Minibinder substitutions against a toxin-antitoxin protein

The target's chain ends in an isoleucine, and the starting binder gathers side chains from two helices around this last residue. The target is a toxin-antitoxin protein from candidate phyla bacteria, possibly a single domain of it, and the binder is 63 residues long. All structures and outcomes here come from computation, and none is measured in an experiment.

Target sequence: MLKRFDEWNELKKNLQKYSMPPYFKPREIWWCHLGSNIGFEQDGKGADFARPVLVLNSYNRNIFLAVPLSSKIKPDNFYYKKIKYSNNRYSVIISQIRLLDSKRLIRKITTLDKKQFEEVRNCVKAII

Starting binder sequence: MSEFEKILKKEFEKAGLGDVFKELFPTLMKIISDYVDEDKLDPERRERAINILLNIARNYKAQ

Here is the predicted structure of the unmutated complex.
């Protein structure tokens, strides 16, 4: 599996040095520099190595717990939860929960409604 | 620290992640408070929770 690790490493170095982390809140969905990761771990796409993530909780101004989203819809189960926003459907990939730094955040997409957010939180409680 | 939290600390130390446990201590306690129902931890669920928290910490250190 060919991955752009060196290219991601250069972007990662730039994020570390130059990124000005934005303010963020739980329930927000953001474009995020998820990077190029190992094996079947979720990657970001394109020049920015970007993928939407849902912020589950923030623990200080820098660190947040998140789950990535995919436009490739999967049936709901232990690992996946379907959500909808902006008239489109997505799958939250519960099993790929990660602790990330806010320097990775690019731009806010939306805030997920409270009902769907609680459904995702319950899925996380079930897997942990 | 609760019994689960003490076990988690020992598992982090066994995994060579003792320094990460110290660095992430407030964050880990908050994650446990948010998502781990300690009253419902049978041995299999406890092992799963420990492994997920170790994985979160390993990924944080590596990324």
């Amino acid at each position: 599996m060919l991955k752009r690790f060196d290219e991601w490493n250069e972007l990662k170095k730039n994020l570390q040095k130059y990124s000005m982390p934005p303010y963020f809140k739980p329930r927000e969905i953001w474009w995020c520099h998820l990077g190029s990761n190992i094996g079947f771990e979720q990657d970001g796409k394109g020049a920015d190595f970007a993928r939407p993530v849902l912020v589950l909780n923030s623990y200080n101004r820098n660190i947040f717990l998140a789950v990535p989203l995919s436009s490739k819809i999967k049936p709901d189960n232990f690992y996946y939860k379907k959500i909808k926003y902006s008239n489109n459907r997505y799958s939250v990939i519960i099993s790929q929960i990660r602790l990330l730094d806010s320097k990775r955040l690019i731009r806010k997409i939306t805030t997920l409604d409270k009902k769907q957010f609680e459904e995702v939180r319950n899925c996380v409680k079930a897997i942990i | 620290m609760s019994e689960f939290e003490k076990i988690l600390k020992k598992e982090f130390e066994k995994a060579g992640l003792g320094d990460v446990f110290k660095e992430l201590f407030p964050t880990l306690m908050k994650i446990i408070s948010d998502y781990v129902d300690e009253d419902k931890l049978d041995p299999e669920r406890r092992e799963r929770a420990i492994n997920i928290l170790l994985n979160i910490a390993r990924n944080y250190k590596a990324q």

Binder helices 2 and 3 cover a largely hydrophobic surface that runs from the target's terminal I128, past V124, I97 and L65, to Y59, I63 and L99. Every substitution is in the binder. Each design is made from and compared with the baseline, the best design so far, which at first is the starting sequence.

Design 1. T to Y at position 27, I to T at position 31 and I to W at position 56. The modelled interface deteriorates sharply, and no reliable pose emerges. In the baseline, T27 and I31 of helix 2 share target Y59, while I56 of helix 3 lies on target I97 and L99. Two large rings may crowd this patch just as threonine makes it more polar.

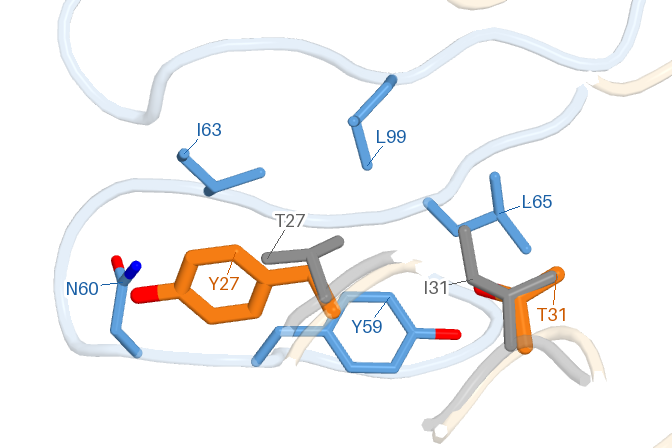
I to T at position 31 and T to Y at position 27, laid on the baseline pose near target Y59, L65 and L99, with old side chains gray, new ones orange and target residues blue. Throughout, dashed lines are the polar contacts of just the one model drawn; only those that persist from model to model count as bonds in the text.

Design 2. T to D at position 27, Y to M at position 35 and K to S at position 40. The set is predicted to weaken binding greatly, with the binder's placement uncertain. Aspartate would bring a charge against target Y59 and L99, and methionine removes the ring that spans target L65, V124, K125 and I128. Binder K40, in a loop, has no lasting contact to lose.

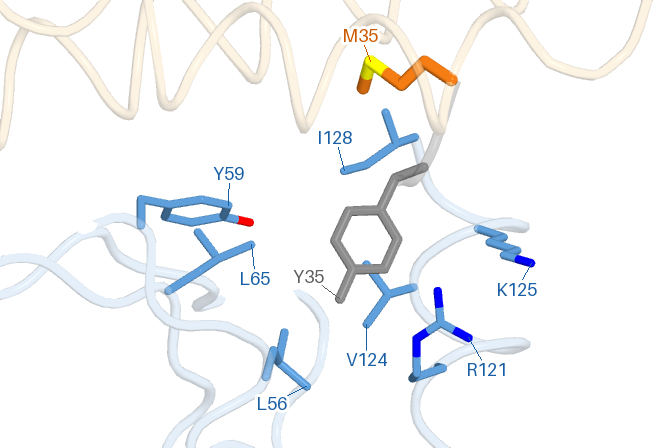
Y to M at position 35, laid on the baseline pose near target L65, V124, K125 and I128.

Design 3. K to V at position 30, R to L at position 45 and Y to V at position 60. The modelled interface deteriorates badly and has no dependable geometry. Leucine cannot supply the hydrogen bond from binder R45 to the target I128 backbone. The short valines probably also lack the reach of K30 toward target Y59 and of Y60 toward target I63 and L99.

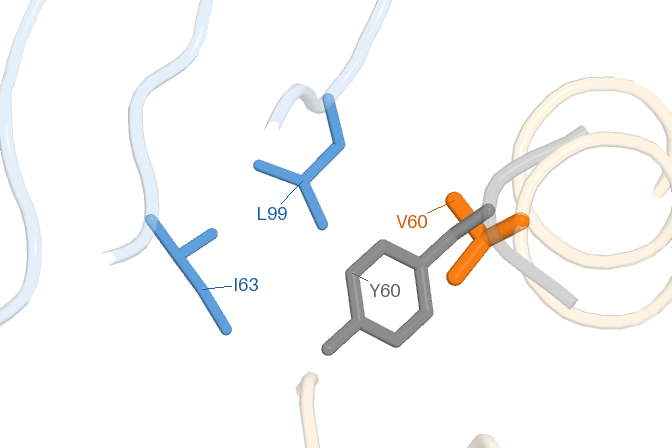
Y to V at position 60, laid on the baseline pose near target I63 and L99.

Design 4. L to M at position 24, T to V at position 27 and Y to W at position 35. Much weaker binding is predicted, without a trustworthy pose. The first two are mild changes beside target L99. Tryptophan may be too wide for the space between target L65 and I128, though it is not tested alone.

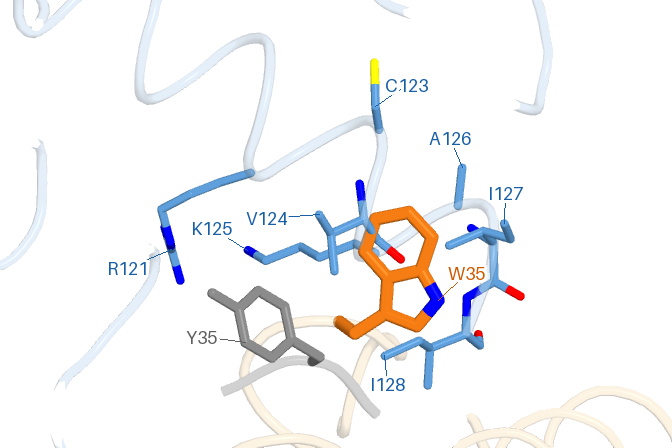
Y to W at position 35, laid on the baseline pose near target V124, K125 and I128.

Design 5. R to E at position 48 and Q to L at position 63. The modelled interface deteriorates steeply, and the docking becomes unclear. Binder R48 hydrogen-bonds to the backbone of target A126 and I127, and the terminal Q63 bonds to target R98 and the L99 backbone. Glutamate cannot donate to backbone carbonyls and leucine has no polar group, so both edges of the interface may loosen.

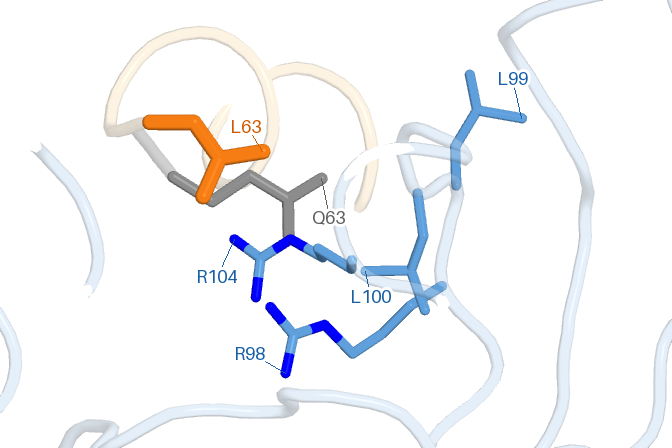
Q to L at position 63, laid on the baseline pose near target R98, L99 and R104.

Design 6. A to F at position 49 and A to E at position 62. This pair is predicted to weaken binding severely and yields no settled complex. Binder A49 sits directly against target I128, where a phenyl ring may not fit. Binder A62 only grazes target K12, so its contacts say little about the result.

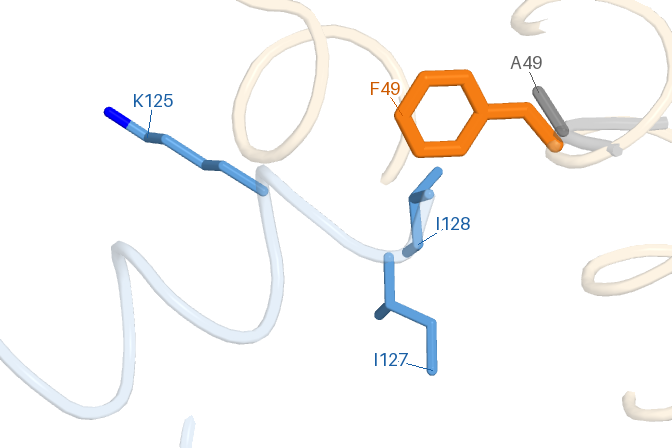
A to F at position 49, laid on the baseline pose near target K125, I127 and I128.

Design 7. R to K at position 45 and Q to L at position 63. The modelled interface deteriorates heavily, leaving the pose in doubt. Lysine keeps the charge but may not reproduce arginine's bond to the target I128 backbone. Leucine at 63, shared with design 5, again removes the amide facing target R98 and L99, making it a suspect.

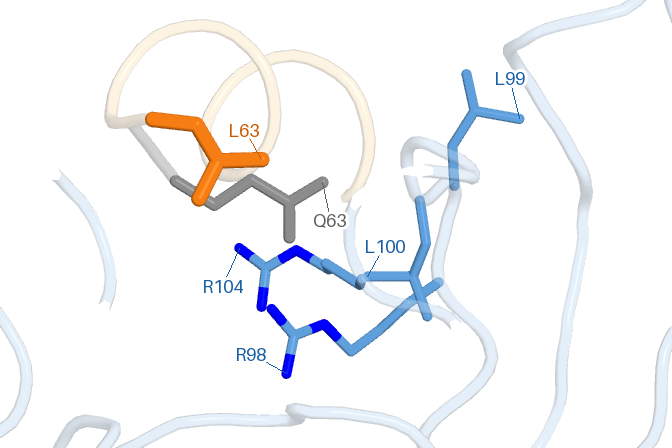
Q to L at position 63, laid on the baseline pose beside target R98, L99 and L100.

Design 8. K to F at position 30 and R to K at position 48. Predicted binding weakens by a wide margin, and no convincing arrangement appears. Phenylalanine could in principle stack on target Y59, but may fit less easily than the flexible K30. Lysine at 48 may bridge the backbone of target A126 and I127 less well than arginine's broad tip.

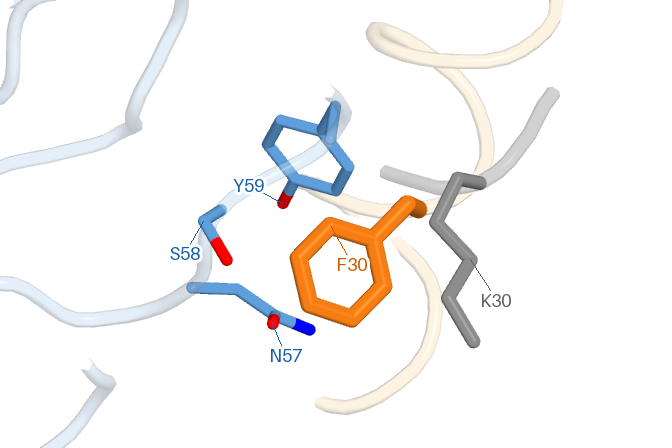
K to F at position 30, laid on the baseline pose near target N57, S58 and Y59.

Design 9. L to Q at position 24, T to D at position 27 and A to V at position 49. The modelled interface deteriorates drastically and cannot be placed reliably. Binder L24 and T27 both cover target L99, where an amide and a carboxylate would be costly to bury. Valine also adds bulk against target I128.

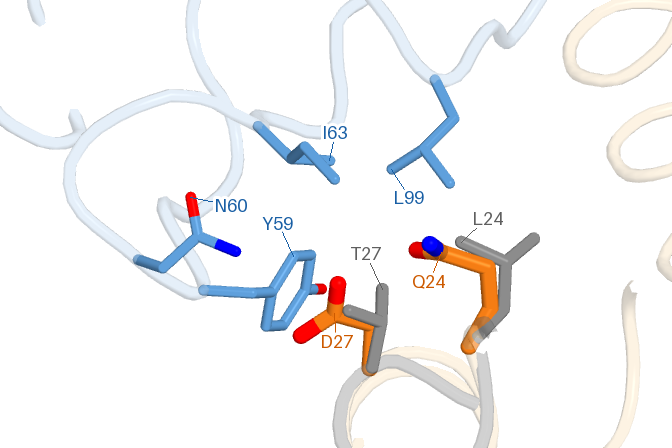
T to D at position 27 and L to Q at position 24, laid on the baseline pose near target Y59, I63 and L99.

Design 10. T to I at position 27, D to N at position 34 and R to K at position 46. Together they are predicted to weaken binding greatly, with no clear pose. Isoleucine looks compatible with target Y59 and L99, asparagine could still hydrogen-bond to target N57, and binder R46 makes no regular contact. The contacts do not explain this loss.

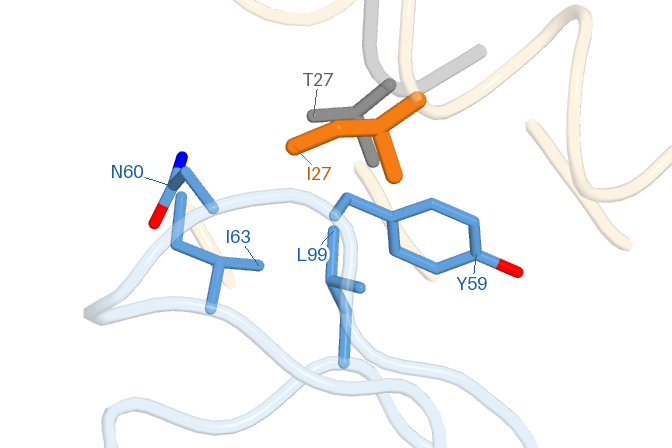
T to I at position 27, laid on the baseline pose near target Y59, I63 and L99.

Design 11. L to Q at position 24, I to T at position 31 and R to L at position 48. A large deterioration of the modelled interface follows, and the binder's position is unresolved. Polarity probably goes the wrong way in both regions: polar groups face target L99, Y59 and L65, while a hydrocarbon faces the backbone of target A126 and I127.

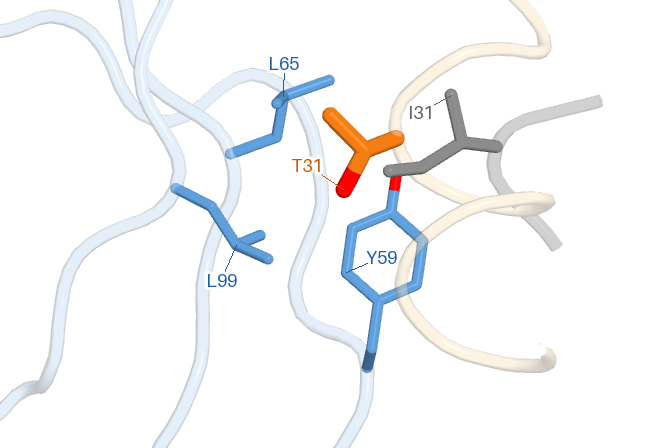
I to T at position 31, laid on the baseline pose near target Y59, L65 and L99.

Design 12. I to L at position 31, Y to H at position 35 and R to H at position 45. Binding is predicted to weaken markedly, and the complex is poorly defined. Leucine reshapes the contact with target Y59 and L65. Histidine is smaller than the tyrosine lying on target V124, and may be too short to replace arginine at the I128 backbone.

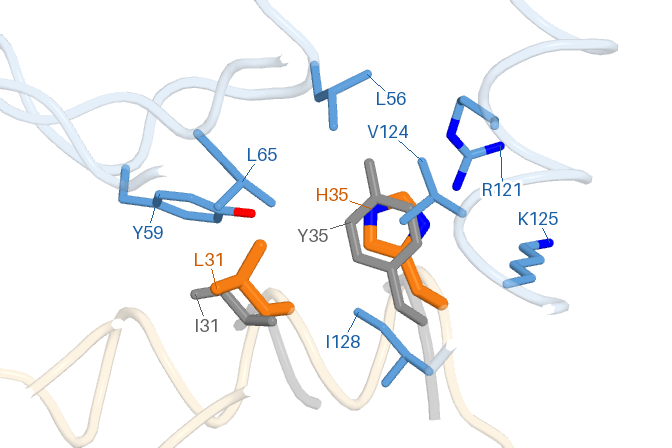
Y to H at position 35 and I to L at position 31, laid on the baseline pose near target Y59, L65, V124 and I128.

Design 13. T to D at position 27 and I to T at position 52. The modelled interface deteriorates sharply, with no credible docking. As in designs 2 and 9, aspartate faces target Y59 and L99. Threonine in helix 3 also offers target I128 less hydrocarbon than isoleucine does, so both hydrophobic contacts probably suffer.

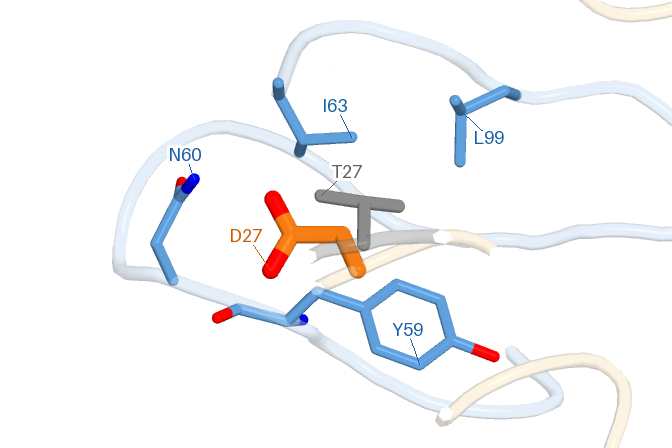
T to D at position 27, laid on the baseline pose near target Y59, I63 and L99.

Design 14. Y to F at position 35 and R to E at position 45. The prediction is for much weaker binding and an indeterminate pose. Phenylalanine keeps the ring that lies on target L65, V124, K125 and I128. Glutamate is the more drastic change, since it removes the donor to the I128 backbone and may be repelled by the target's terminal carboxylate.

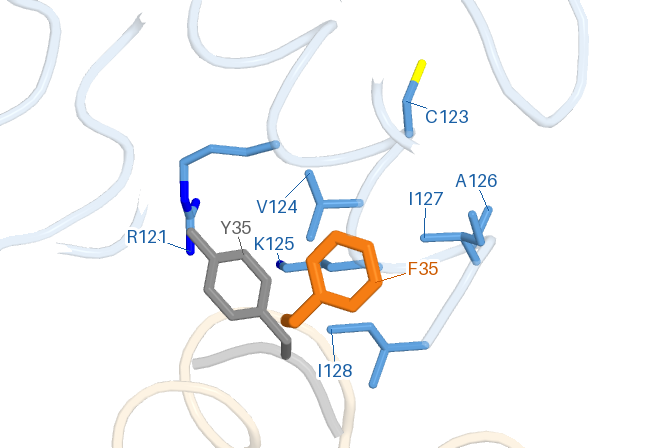
Y to F at position 35, laid on the baseline pose near target V124, K125 and I128.

Design 15. T to I at position 27 and I to F at position 52. The modelled interface improves, and this design becomes the baseline. Binder I27 keeps target Y59 and L99 and adds I63, while F52 keeps target I128 and reaches I97. The wider hydrophobic coverage apparently outweighs losing the bond from binder R48 to target I127 and the contact of binder A49 with I128. Isoleucine at 27 also appears in design 10, so its effect seems to depend on its companions.

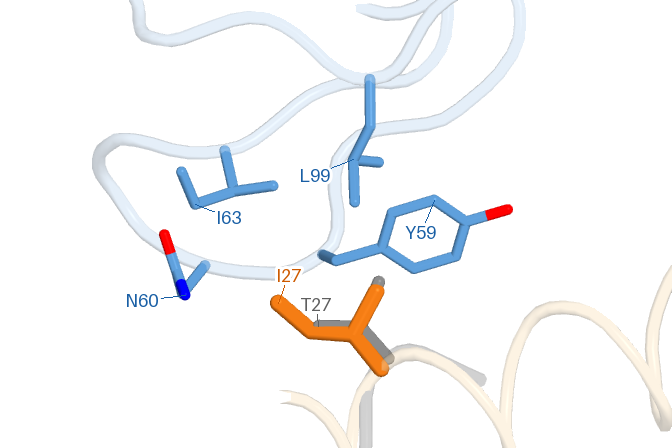
T to I at position 27, near target Y59, I63 and L99.

Design 16. F to M at position 52, Y to E at position 60 and Q to N at position 63. Against the new baseline, these are predicted to weaken binding greatly, and the pose becomes unreliable. Methionine gives up the ring between target I97 and I128. Glutamate puts a charge near target I63 and L99, which binder Y60 now only brushes, and asparagine may fall short of the L99 backbone.

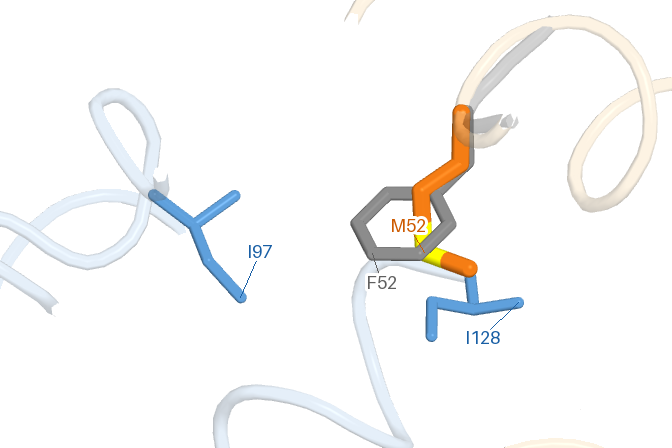
F to M at position 52, laid on the baseline pose near target I97 and I128.

Design 17. Y to F at position 35, E to V at position 38 and N to T at position 59. The modelled interface improves greatly, and all three substitutions enter the baseline. Binder Y35 had come to touch and hydrogen-bond to target N57. F35 gives that up, keeps target L65, V124, K125 and I128, and adds R121. Binder T59 newly meets target R98, while position 38 stays without a stable contact.
Elsewhere, binder I31 regains target L65, I32 meets I128 and R45 recovers its bond to the I128 backbone, though binder I56 leaves target I97. Helix 2 may be seating more snugly, but no substitution can take sole credit. The result fits the idea that glutamate at 45 harms design 14, although the baselines differ.

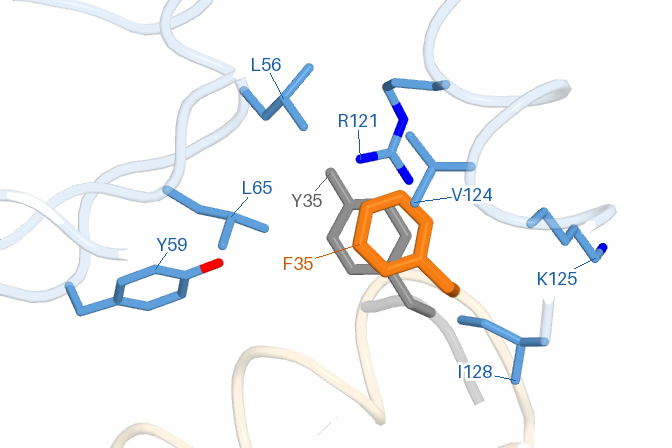
Y to F at position 35, near target L65, R121, V124, K125 and I128.

Design 18. D to L at position 34 and F to Y at position 52. The modelled interface deteriorates steeply and loses its defined pose, so the baseline stands. Leucine cannot keep the side-chain hydrogen bond from binder D34 to target N57. Tyrosine adds a hydroxyl among target I97, V124, I127 and I128, where it may find no partner.

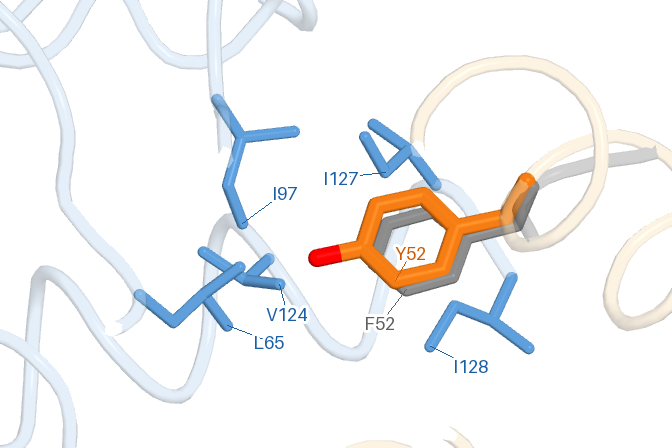
F to Y at position 52, laid on the baseline pose near target I97, V124, I127 and I128.

Design 17 is the best overall, with a confidently modelled interface and much stronger predicted binding than the start. It carries I27 and F52 from design 15, plus F35, V38 and T59.

Final binder sequence: MSEFEKILKKEFEKAGLGDVFKELFPILMKIISDFVDVDKLDPERRERAINFLLNIARTYKAQ

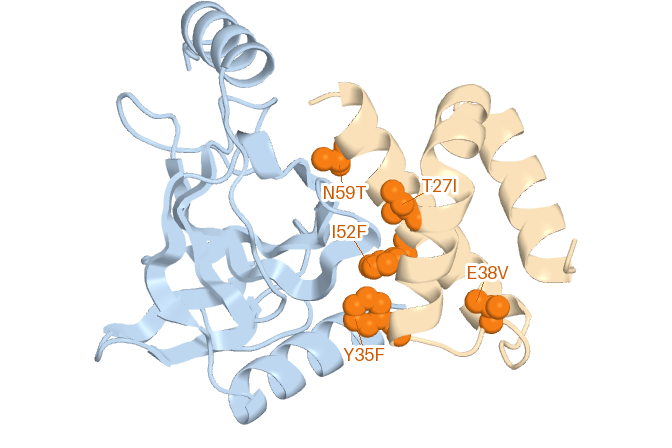
The whole final complex, with the target pale blue, the binder pale orange and side chains that differ from the start as orange spheres.

The predictions favor a hydrophobic center with polar anchors at its edges, though every design changes several positions and single-residue preferences remain inferences. Phenylalanines at binder 35 and 52 enclose target V124 and I128, helped at I128 by binder I32, V36 and R48. Isoleucines at 27, 31 and 56 cover the patch formed by target Y59, I63, L65 and L99. Around them, binder K30 rests on target Y59, T59 on R98 and Y60 on L99.

The favored anchors are binder D34 for target N57, R45 for the I128 backbone and Q63 for the L99 backbone. Every design replacing one of these, or R48, is predicted to bind far more weakly, even when the replacement is similar. The predictions also argue against charge at 27, polar groups at 24, 31 or 52, added bulk at 49 and tryptophan at 35 or 56.